# Mutating a minibinder against orotidine 5'-phosphate decarboxylase

The binder covers a patch of orotidine 5'-phosphate decarboxylase where helices and a neighbouring loop present hydrophobic side chains among charged ones. The binder itself has 67 residues and three helices. Every structure and binding effect here is computed, not measured.

Target sequence: MSTKKLIVALDFSNSEEVSQIINFLNPEKCILKVGLQLYLAEGESILDLLTNKGFEIFLDLKLHDIPNTVNKAVEEIAQFNILMTTIHLQGGAEMIEAAKSAAGNTKILGVSLLTSLDENDTSELYGNSFDDQFTKLITLAKSSSVDGIVCSPKELISLHDLNKIKVVPGIRNTQTNDDQKRTMTSQEAYAQGADYIVVGRPITQANNIEAAIEEYLV

Starting binder: SDEEADEEMRRMIRKANKLALKGDPESLEEAKKILKEIEKKAKKGEYKLRPYIFIAAGQTAIDELEQ

Co-folded model of the target and the binder:
């Protein structure tokens, strides 16, 4: 497990945008998240760039495929010394074990439900309420070999009993005119048991990126 | 050569990604066909680069766009 708790999301479409800010990021203070957009645009070259700069990487691809394909993908991921990567819990126990068996030192994190889904979606897709389906996926995470999960701030509050890594996106310390849609601060997330938090634009679009990082370390 | 085969697979991947990003049903169907061809070539060992990360990530991106 890393000694760092802050993950900075590189929500960019190319390596040139990454290069504009990378020197303001400190590899001793944060982990970098590479998601689908950046990985599909740049491929393994972005992983090499970040590793050569000394950064630990959270490769957030949310893999969801037949077990053999996930196994081969995770085997390749393990060759890059990736800290953590993601798979969908909906892929089931066989896919989860296929990923974990190939992971080496890479942590395998489960993703539960997409935040865009609602009660109608879960009823149509799974025949369950949202809460019931979430509970089934967490039960699967507990009984499987996944090292942790990615969960929302709302979900984090209900997961104190989960003795696995919790990675929490959607963290923002600055409240705006939409503060009626309450966001969790970094301090609140750590107090609620987050092992890692993920912060994107509040850091990458800050006027002073180094100062913004310091705000989220605590 | 190994470099030519890897460059061809990179071009196929970039084409599939562009089609997936367009997001219309015809482009998504073409993107799926390209990913299947990439996987078929990867199983035969015709490429040295690491194609399975792309195959799996591409499938995730297509699935998210079809929802």
């Amino acid at each position: 497990m890393s000694t760092k708790k802050l993950i900075v999301a590189l929500d960019f479409s190319n390596s040139e945008e990454v290069s504009q800010i990378i020197n303001f990021l400190n590899p001793e203070k944060c982990i970098l998240k590479v998601g689908l957009q950046l990985y599909l645009a740049e491929g393994e070259s972005i992983l090499d760039l970040l590793t050569n700069k000394g950064f630990e990487i959270f490769l957030d691809l949310k893999l969801h495929d037949i077990p053999n394909t996930v196994n081969k993908a995770v085997e390749e991921i393990a060759q890059f010394n990736i800290l953590m990567t993601t798979i969908h819990l909906q892929g089931g126990a066989e896919m989860i074990e296929a990923a974990k068996s190939a992971a080496g030192n890479t942590k395998i994190l489960g993703v539960s439900l997409l935040t865009s889904l609602d009660e109608n979606d879960t009823s149509e897709l799974y025949g369950n309420s949202f809460d019931d389906q979430f509970t089934k996926l967490i039960t699967l995470a507990k009984s499987s070999s996944v090292d942790g999960i990615v969960c929302s701030p709302k979900e984090l509050i209900s997961l104190h009993d989960l003795n696995k890594i919790k990675v929490v996106p959607g963290i923002r310390n600055t409240q705006t005119n939409d503060d009626q849609k309450r966001t969790m601060t970094s301090q609140e997330a750590y107090a609620q048991g987050a092992d890692y938090i993920v912060v994107g634009r509040p850091i990458t679009q800050a006027n002073n990126i180094e100062a913004a990082i310091e705000e989220y370390l605590v | 050569s190994d470099e030519e085969a890897d460059e061809e697979m990179r071009r196929m991947i970039r084409k599939a990604n562009k089609l997936a990003l367009k997001g219309d049903p015809e482009s998504l169907e073409e993107a799926k066909k390209i990913l299947k061809e990439i996987e078929k070539k990867a199983k035969k060992g015709e490429y040295k680069l690491r194609p399975y990360i792309f195959i799996a990530a591409g499938q995730t991106a297509i699935d998210e766009l079809e929802q």

Each mutant is made from the best design so far, the current lead, and compared with it. Mutations are always in the binder.

Mutant 1. With I to L at position 53, the binder is predicted to bind worse. In helix 3, I53 nestles against target Y39, E76, I77 and F80. Leucine is similarly greasy but branches differently, so shape may matter, although no reliable bound structure emerges to check this.

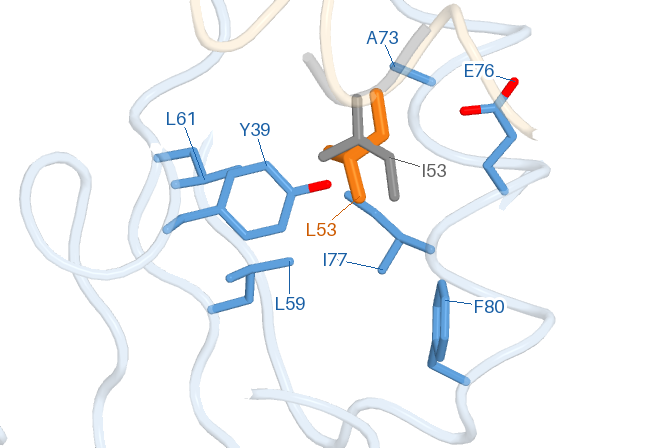
I to L at position 53 near target Y39, I77 and F80, with the old side chain gray, the new one orange and target residues blue. Dashes in these pictures mark polar contacts in a single prediction; a bond that most other predictions lack is treated as absent in the text.

Mutant 2. For R to D at position 50, predicted binding is greatly weakened. This loop arginine forms a salt bridge with target E44, hydrogen bonds to Q79 and lies against E76 and F80. The mutant cannot be placed with confidence, but the nearby target glutamates would plausibly repel aspartate.

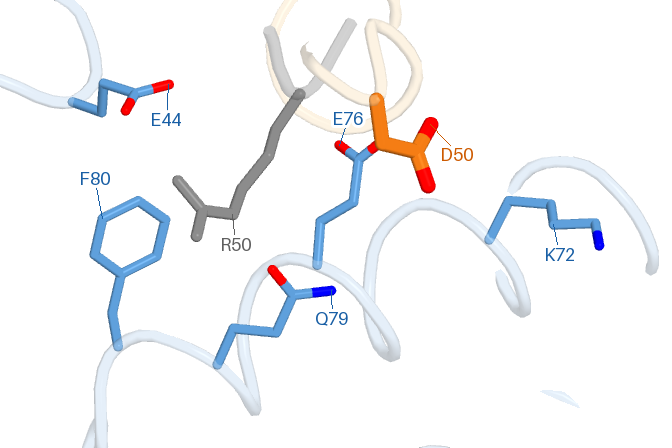
R to D at position 50, overlaid on the earlier pose, with target E44, E76 and Q79.

Mutant 3. The variant with A to I at position 20 shows far better predicted binding and becomes the current lead. Neither residue keeps a steady hold on the target, so contacts do not explain the gain. The larger side chain might improve how helix 1 packs within the binder.

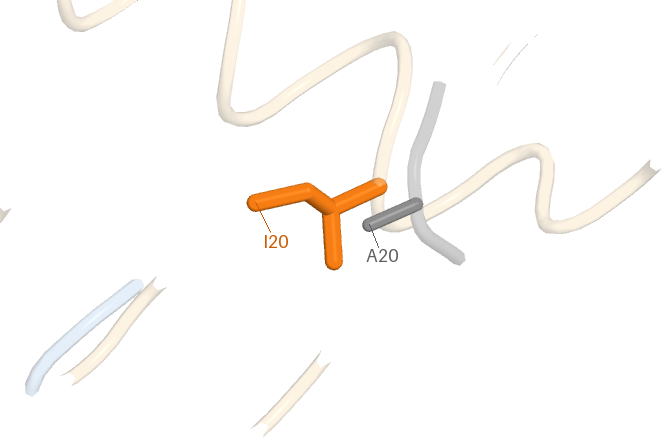
A to I at position 20, with no target residue near enough to draw.

Mutant 4. With R to I at position 50 and D to H at position 63, the modelled interaction suffers badly. I50 gives up arginine's bonds to target E44 and Q79, while H63, in helix 3, finds no lasting partner. Losing those polar bonds is a likely cause, though the two mutations cannot be separated.

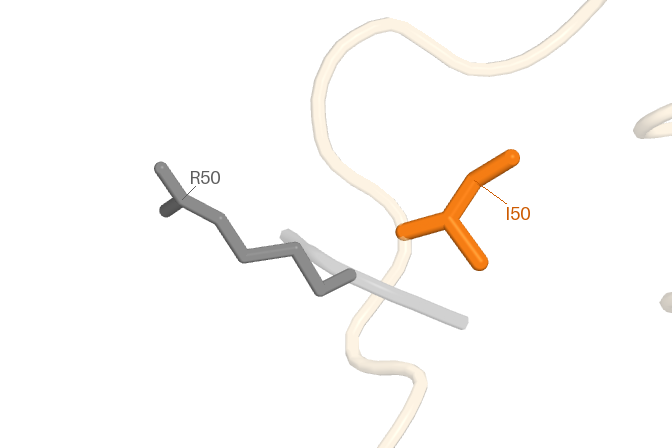
R to I at position 50, with the old binder overlaid on the new pose.

Mutant 5. With I to L at position 53, now alongside I20, the binder is expected to bind worse. Leucine reaches target A73 but loses F80, and binder R50 lets go of target E44 and Q79. The altered branching appears to disturb the neighbouring loop too.

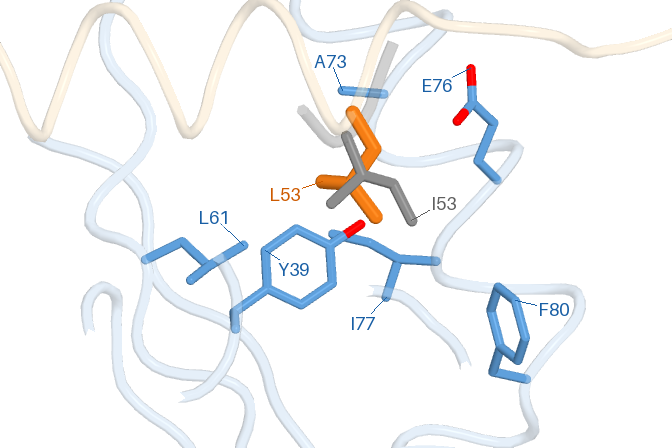
I to L at position 53 among target Y39, A73, I77 and F80.

Mutant 6. For K to E at position 43, F to D at position 54 and D to Q at position 63, predicted binding is improved. E43, in helix 2, forms a salt bridge with target K72. D54 trades packing against target L40 for a hydrogen bond to Y39, despite the like charge of target E44 nearby. Q63 hydrogen bonds to the backbone of target H64. Any of these could offset the loss of binder R50's polar bonds, and all three are carried forward.

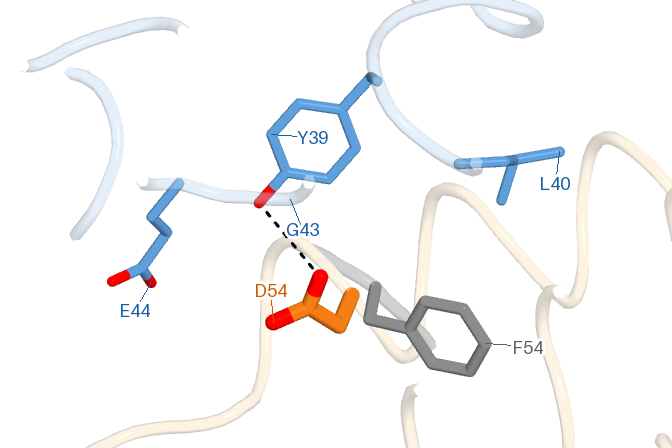
F to D at position 54 beside target Y39, L40 and E44.

Mutant 7. The variant with Y to Q at position 52, I to L at position 53 and D to W at position 54 shows much poorer predicted binding. Positions 52 and 53 lose their backbone hydrogen bonds to target E76, L53 misses target F80, and W54 only grazes target Y39 and L40. Together the mutations seem to unseat this end of helix 3.

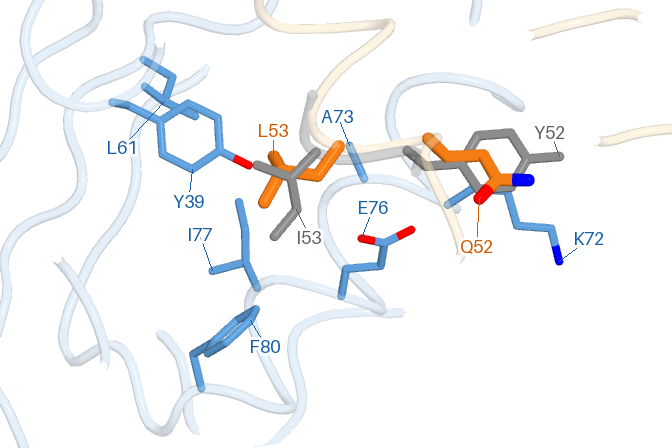
Y to Q at position 52 and I to L at position 53, with target K72, E76 and F80.

Mutant 8. With A to S at position 57 and Q to I at position 59, the computed interaction is essentially unaffected. Position 57 stays small and shifts from target Y39 to L61, while isoleucine cannot keep glutamine's hydrogen bond to target D65. New packing of binder T60 against target K62 may help compensate. Neither mutation is kept.

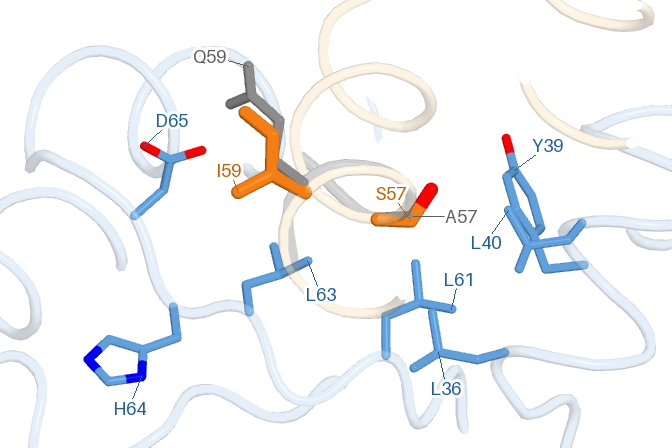
A to S at position 57 and Q to I at position 59, with target Y39, L61 and D65.

Mutant 9. With R to S at position 50 and I to M at position 53, the binder is predicted to bind better and becomes the current lead. By now R50 merely rests against target E76, whereas serine hydrogen bonds to it. Flexible methionine keeps target Y39, I77 and F80 and also reaches E44. Elsewhere, binder I20 now meets target L40. Neither mutation can take the credit alone.

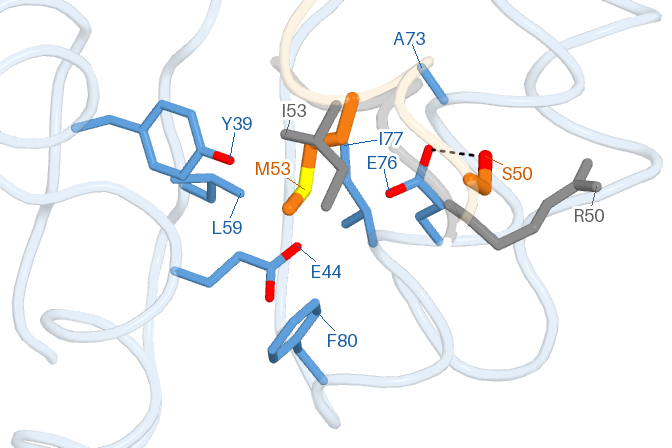
R to S at position 50 and I to M at position 53, with target Y39, E44, E76 and F80.

Mutant 10. For N to F at position 17 and M to L at position 53, predicted binding is about unchanged, so the current lead stays. In helix 1, F17 exchanges a hydrogen bond to the backbone of target L40 for added packing against Y39. L53 again misses target F80, yet this combination tolerates it.

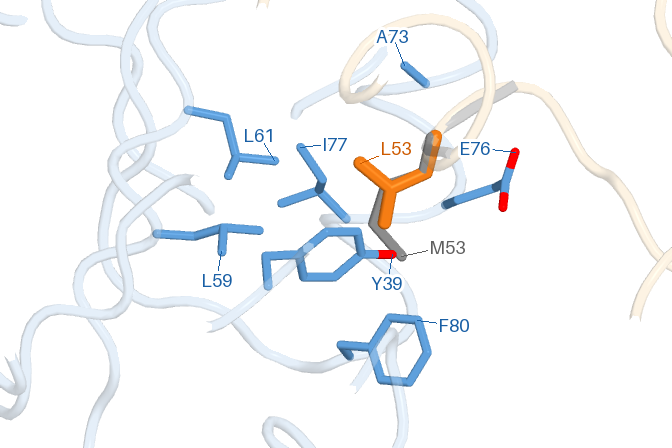
M to L at position 53 among target Y39, A73, I77 and F80.

Mutant 11. The variant with N to K at position 17, A to S at position 61 and Q to I at position 63 shows far poorer modelled binding. K17 preserves asparagine's contacts, but polar S61 only brushes target L36, where alanine packs, and I63 loses the hydrogen bond to target H64. Binder I20 and L21 also leave target L40, so the damage may be spread across helices 1 and 3.

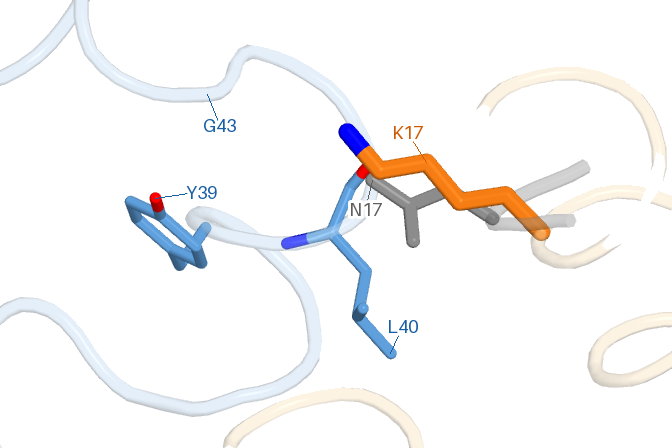
N to K at position 17 beside target Y39, L40 and G43.

Mutant 12. With N to D at position 17 and I to N at position 20, the predicted interaction suffers severely. Both original residues lean on target L40. No dependable pose is available, but aspartate lacks asparagine's hydrogen bond donor, and a polar residue at position 20 probably suits the target leucine poorly.

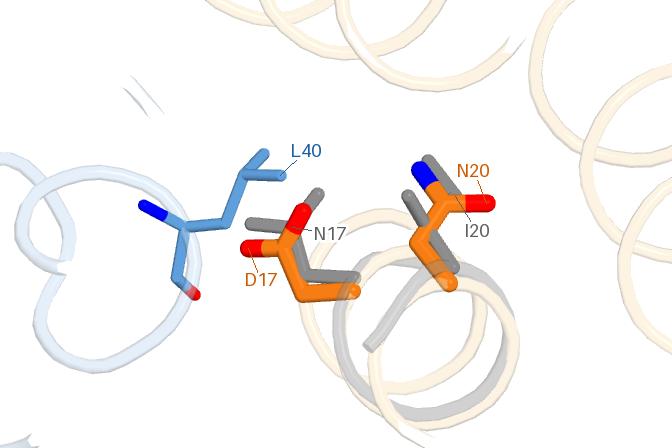
N to D at position 17 and I to N at position 20, overlaid on the earlier pose beside target L40.

Mutant 13. With N to F at position 17 and A to V at position 56, the binder is expected to bind about the same. F17 again covers target Y39 and L40, and V56 turns a glancing touch of target L63 into real packing. The extra hydrophobic contact may only balance the lost hydrogen bond at position 17. The current lead stands.

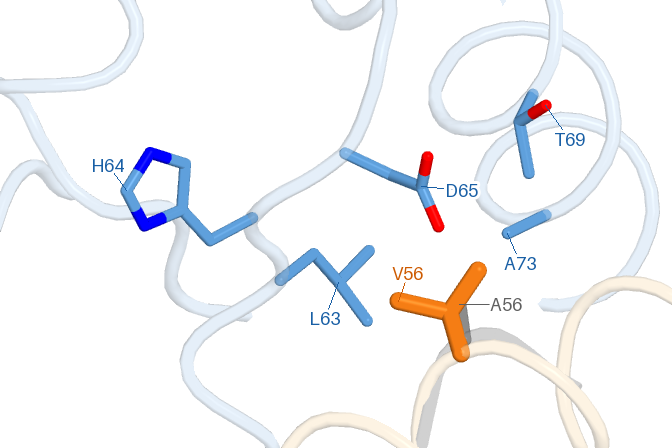
A to V at position 56 near target L63, D65 and T69.

Mutant 14. For S to Y at position 50, M to H at position 53 and T to S at position 60, computed binding is roughly unchanged. Y50 loses serine's hydrogen bond to target E76. H53 hydrogen bonds to target Y39, E44 and E76 while still touching I77 and F80, and S60 bonds to the target backbone at L61 and K62. Burying polar groups costs them their bonds to water, which may cancel the gain. None is kept.

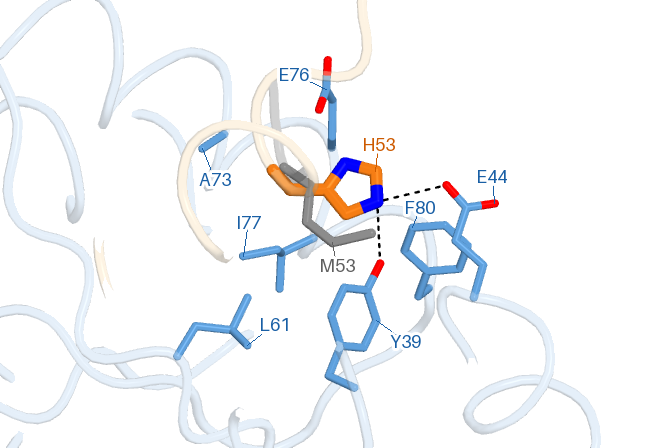
M to H at position 53 among target Y39, E44, E76 and F80.

Mutant 15. The variant with S to T at position 50, A to Q at position 57 and G to L at position 58 shows much poorer predicted binding. In the current lead, S50 bonds to target E76, A57 sits against target Y39 and L61, and G58 skims target L40. Larger side chains may push helix 3 away, though the mutant's placement is too uncertain to tell.

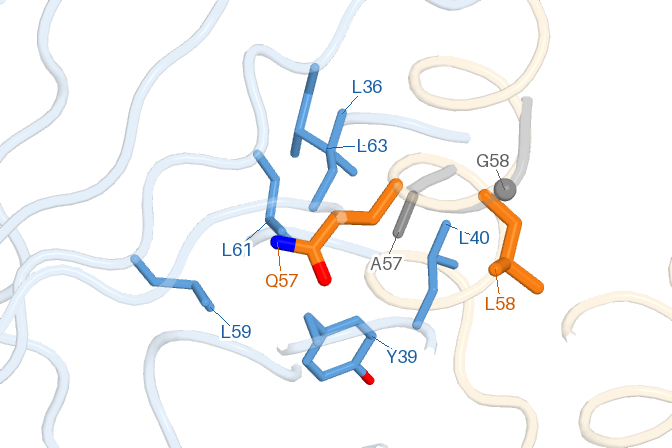
A to Q at position 57 and G to L at position 58, overlaid on the earlier pose with target Y39, L40 and L61.

Mutant 16. With N to F at position 17 alone, the modelled interaction is essentially unaffected, and the mutation is not kept. Ring packing against target Y39 seems an even trade for the hydrogen bond to L40. This suggests that the companion mutations in mutants 10 and 13 are also nearly neutral.

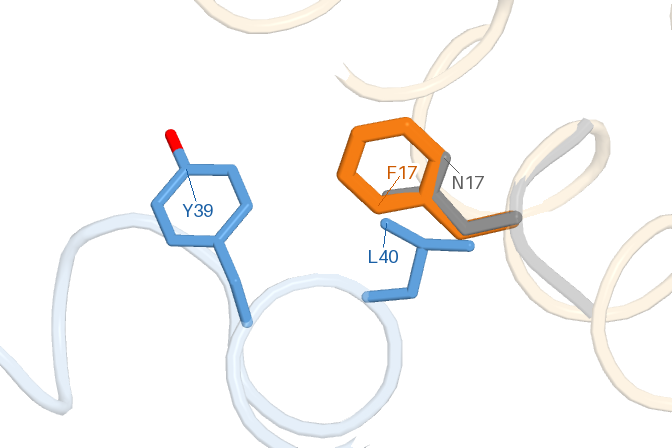
N to F at position 17 beside target Y39 and L40.

The best design overall is mutant 9, predicted to bind far better than the start, with a confidently modelled interface. Its changed residues are I20, E43, S50, M53, D54 and Q63.

Final binder: SDEEADEEMRRMIRKANKLILKGDPESLEEAKKILKEIEKKAEKGEYKLSPYMDIAAGQTAIQELEQ

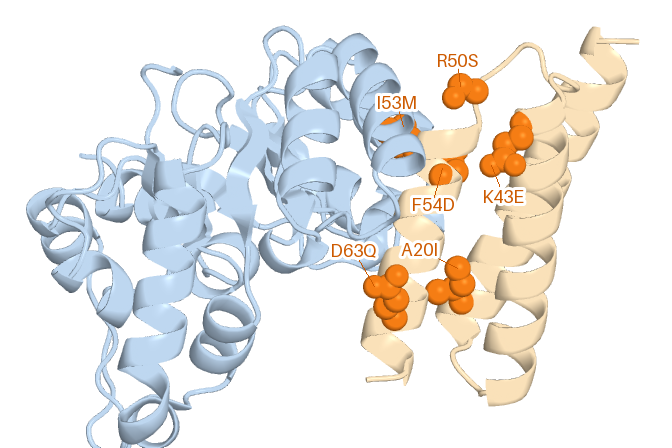
The final complex, with the target pale blue, the binder pale orange and side chains that differ from the start as orange spheres.

The predictions favor a binder whose helix 3 lies close against the target. Position 53 suits a side chain that spans target Y39, I77 and F80, as methionine and isoleucine do, with the backbone at positions 52 and 53 bonded to target E76. Small residues at positions 57, 60 and 61 fit against target L36, Y39 and L61. Polar S50, D54 and Q63 supply hydrogen bonds to target E76, Y39 and H64, though each is favored only as part of a combination. On helix 1, hydrophobic I20 and L21 cover target L40, with I20 the clearest single gain, and position 17 accepts asparagine or phenylalanine.

The predictions disfavor aspartate at position 50 and leucine in place of I53, although leucine is tolerated in a later background. On the weaker evidence of combined mutations, they also argue against bulk at positions 57 and 58 and polar residues at positions 20 and 61.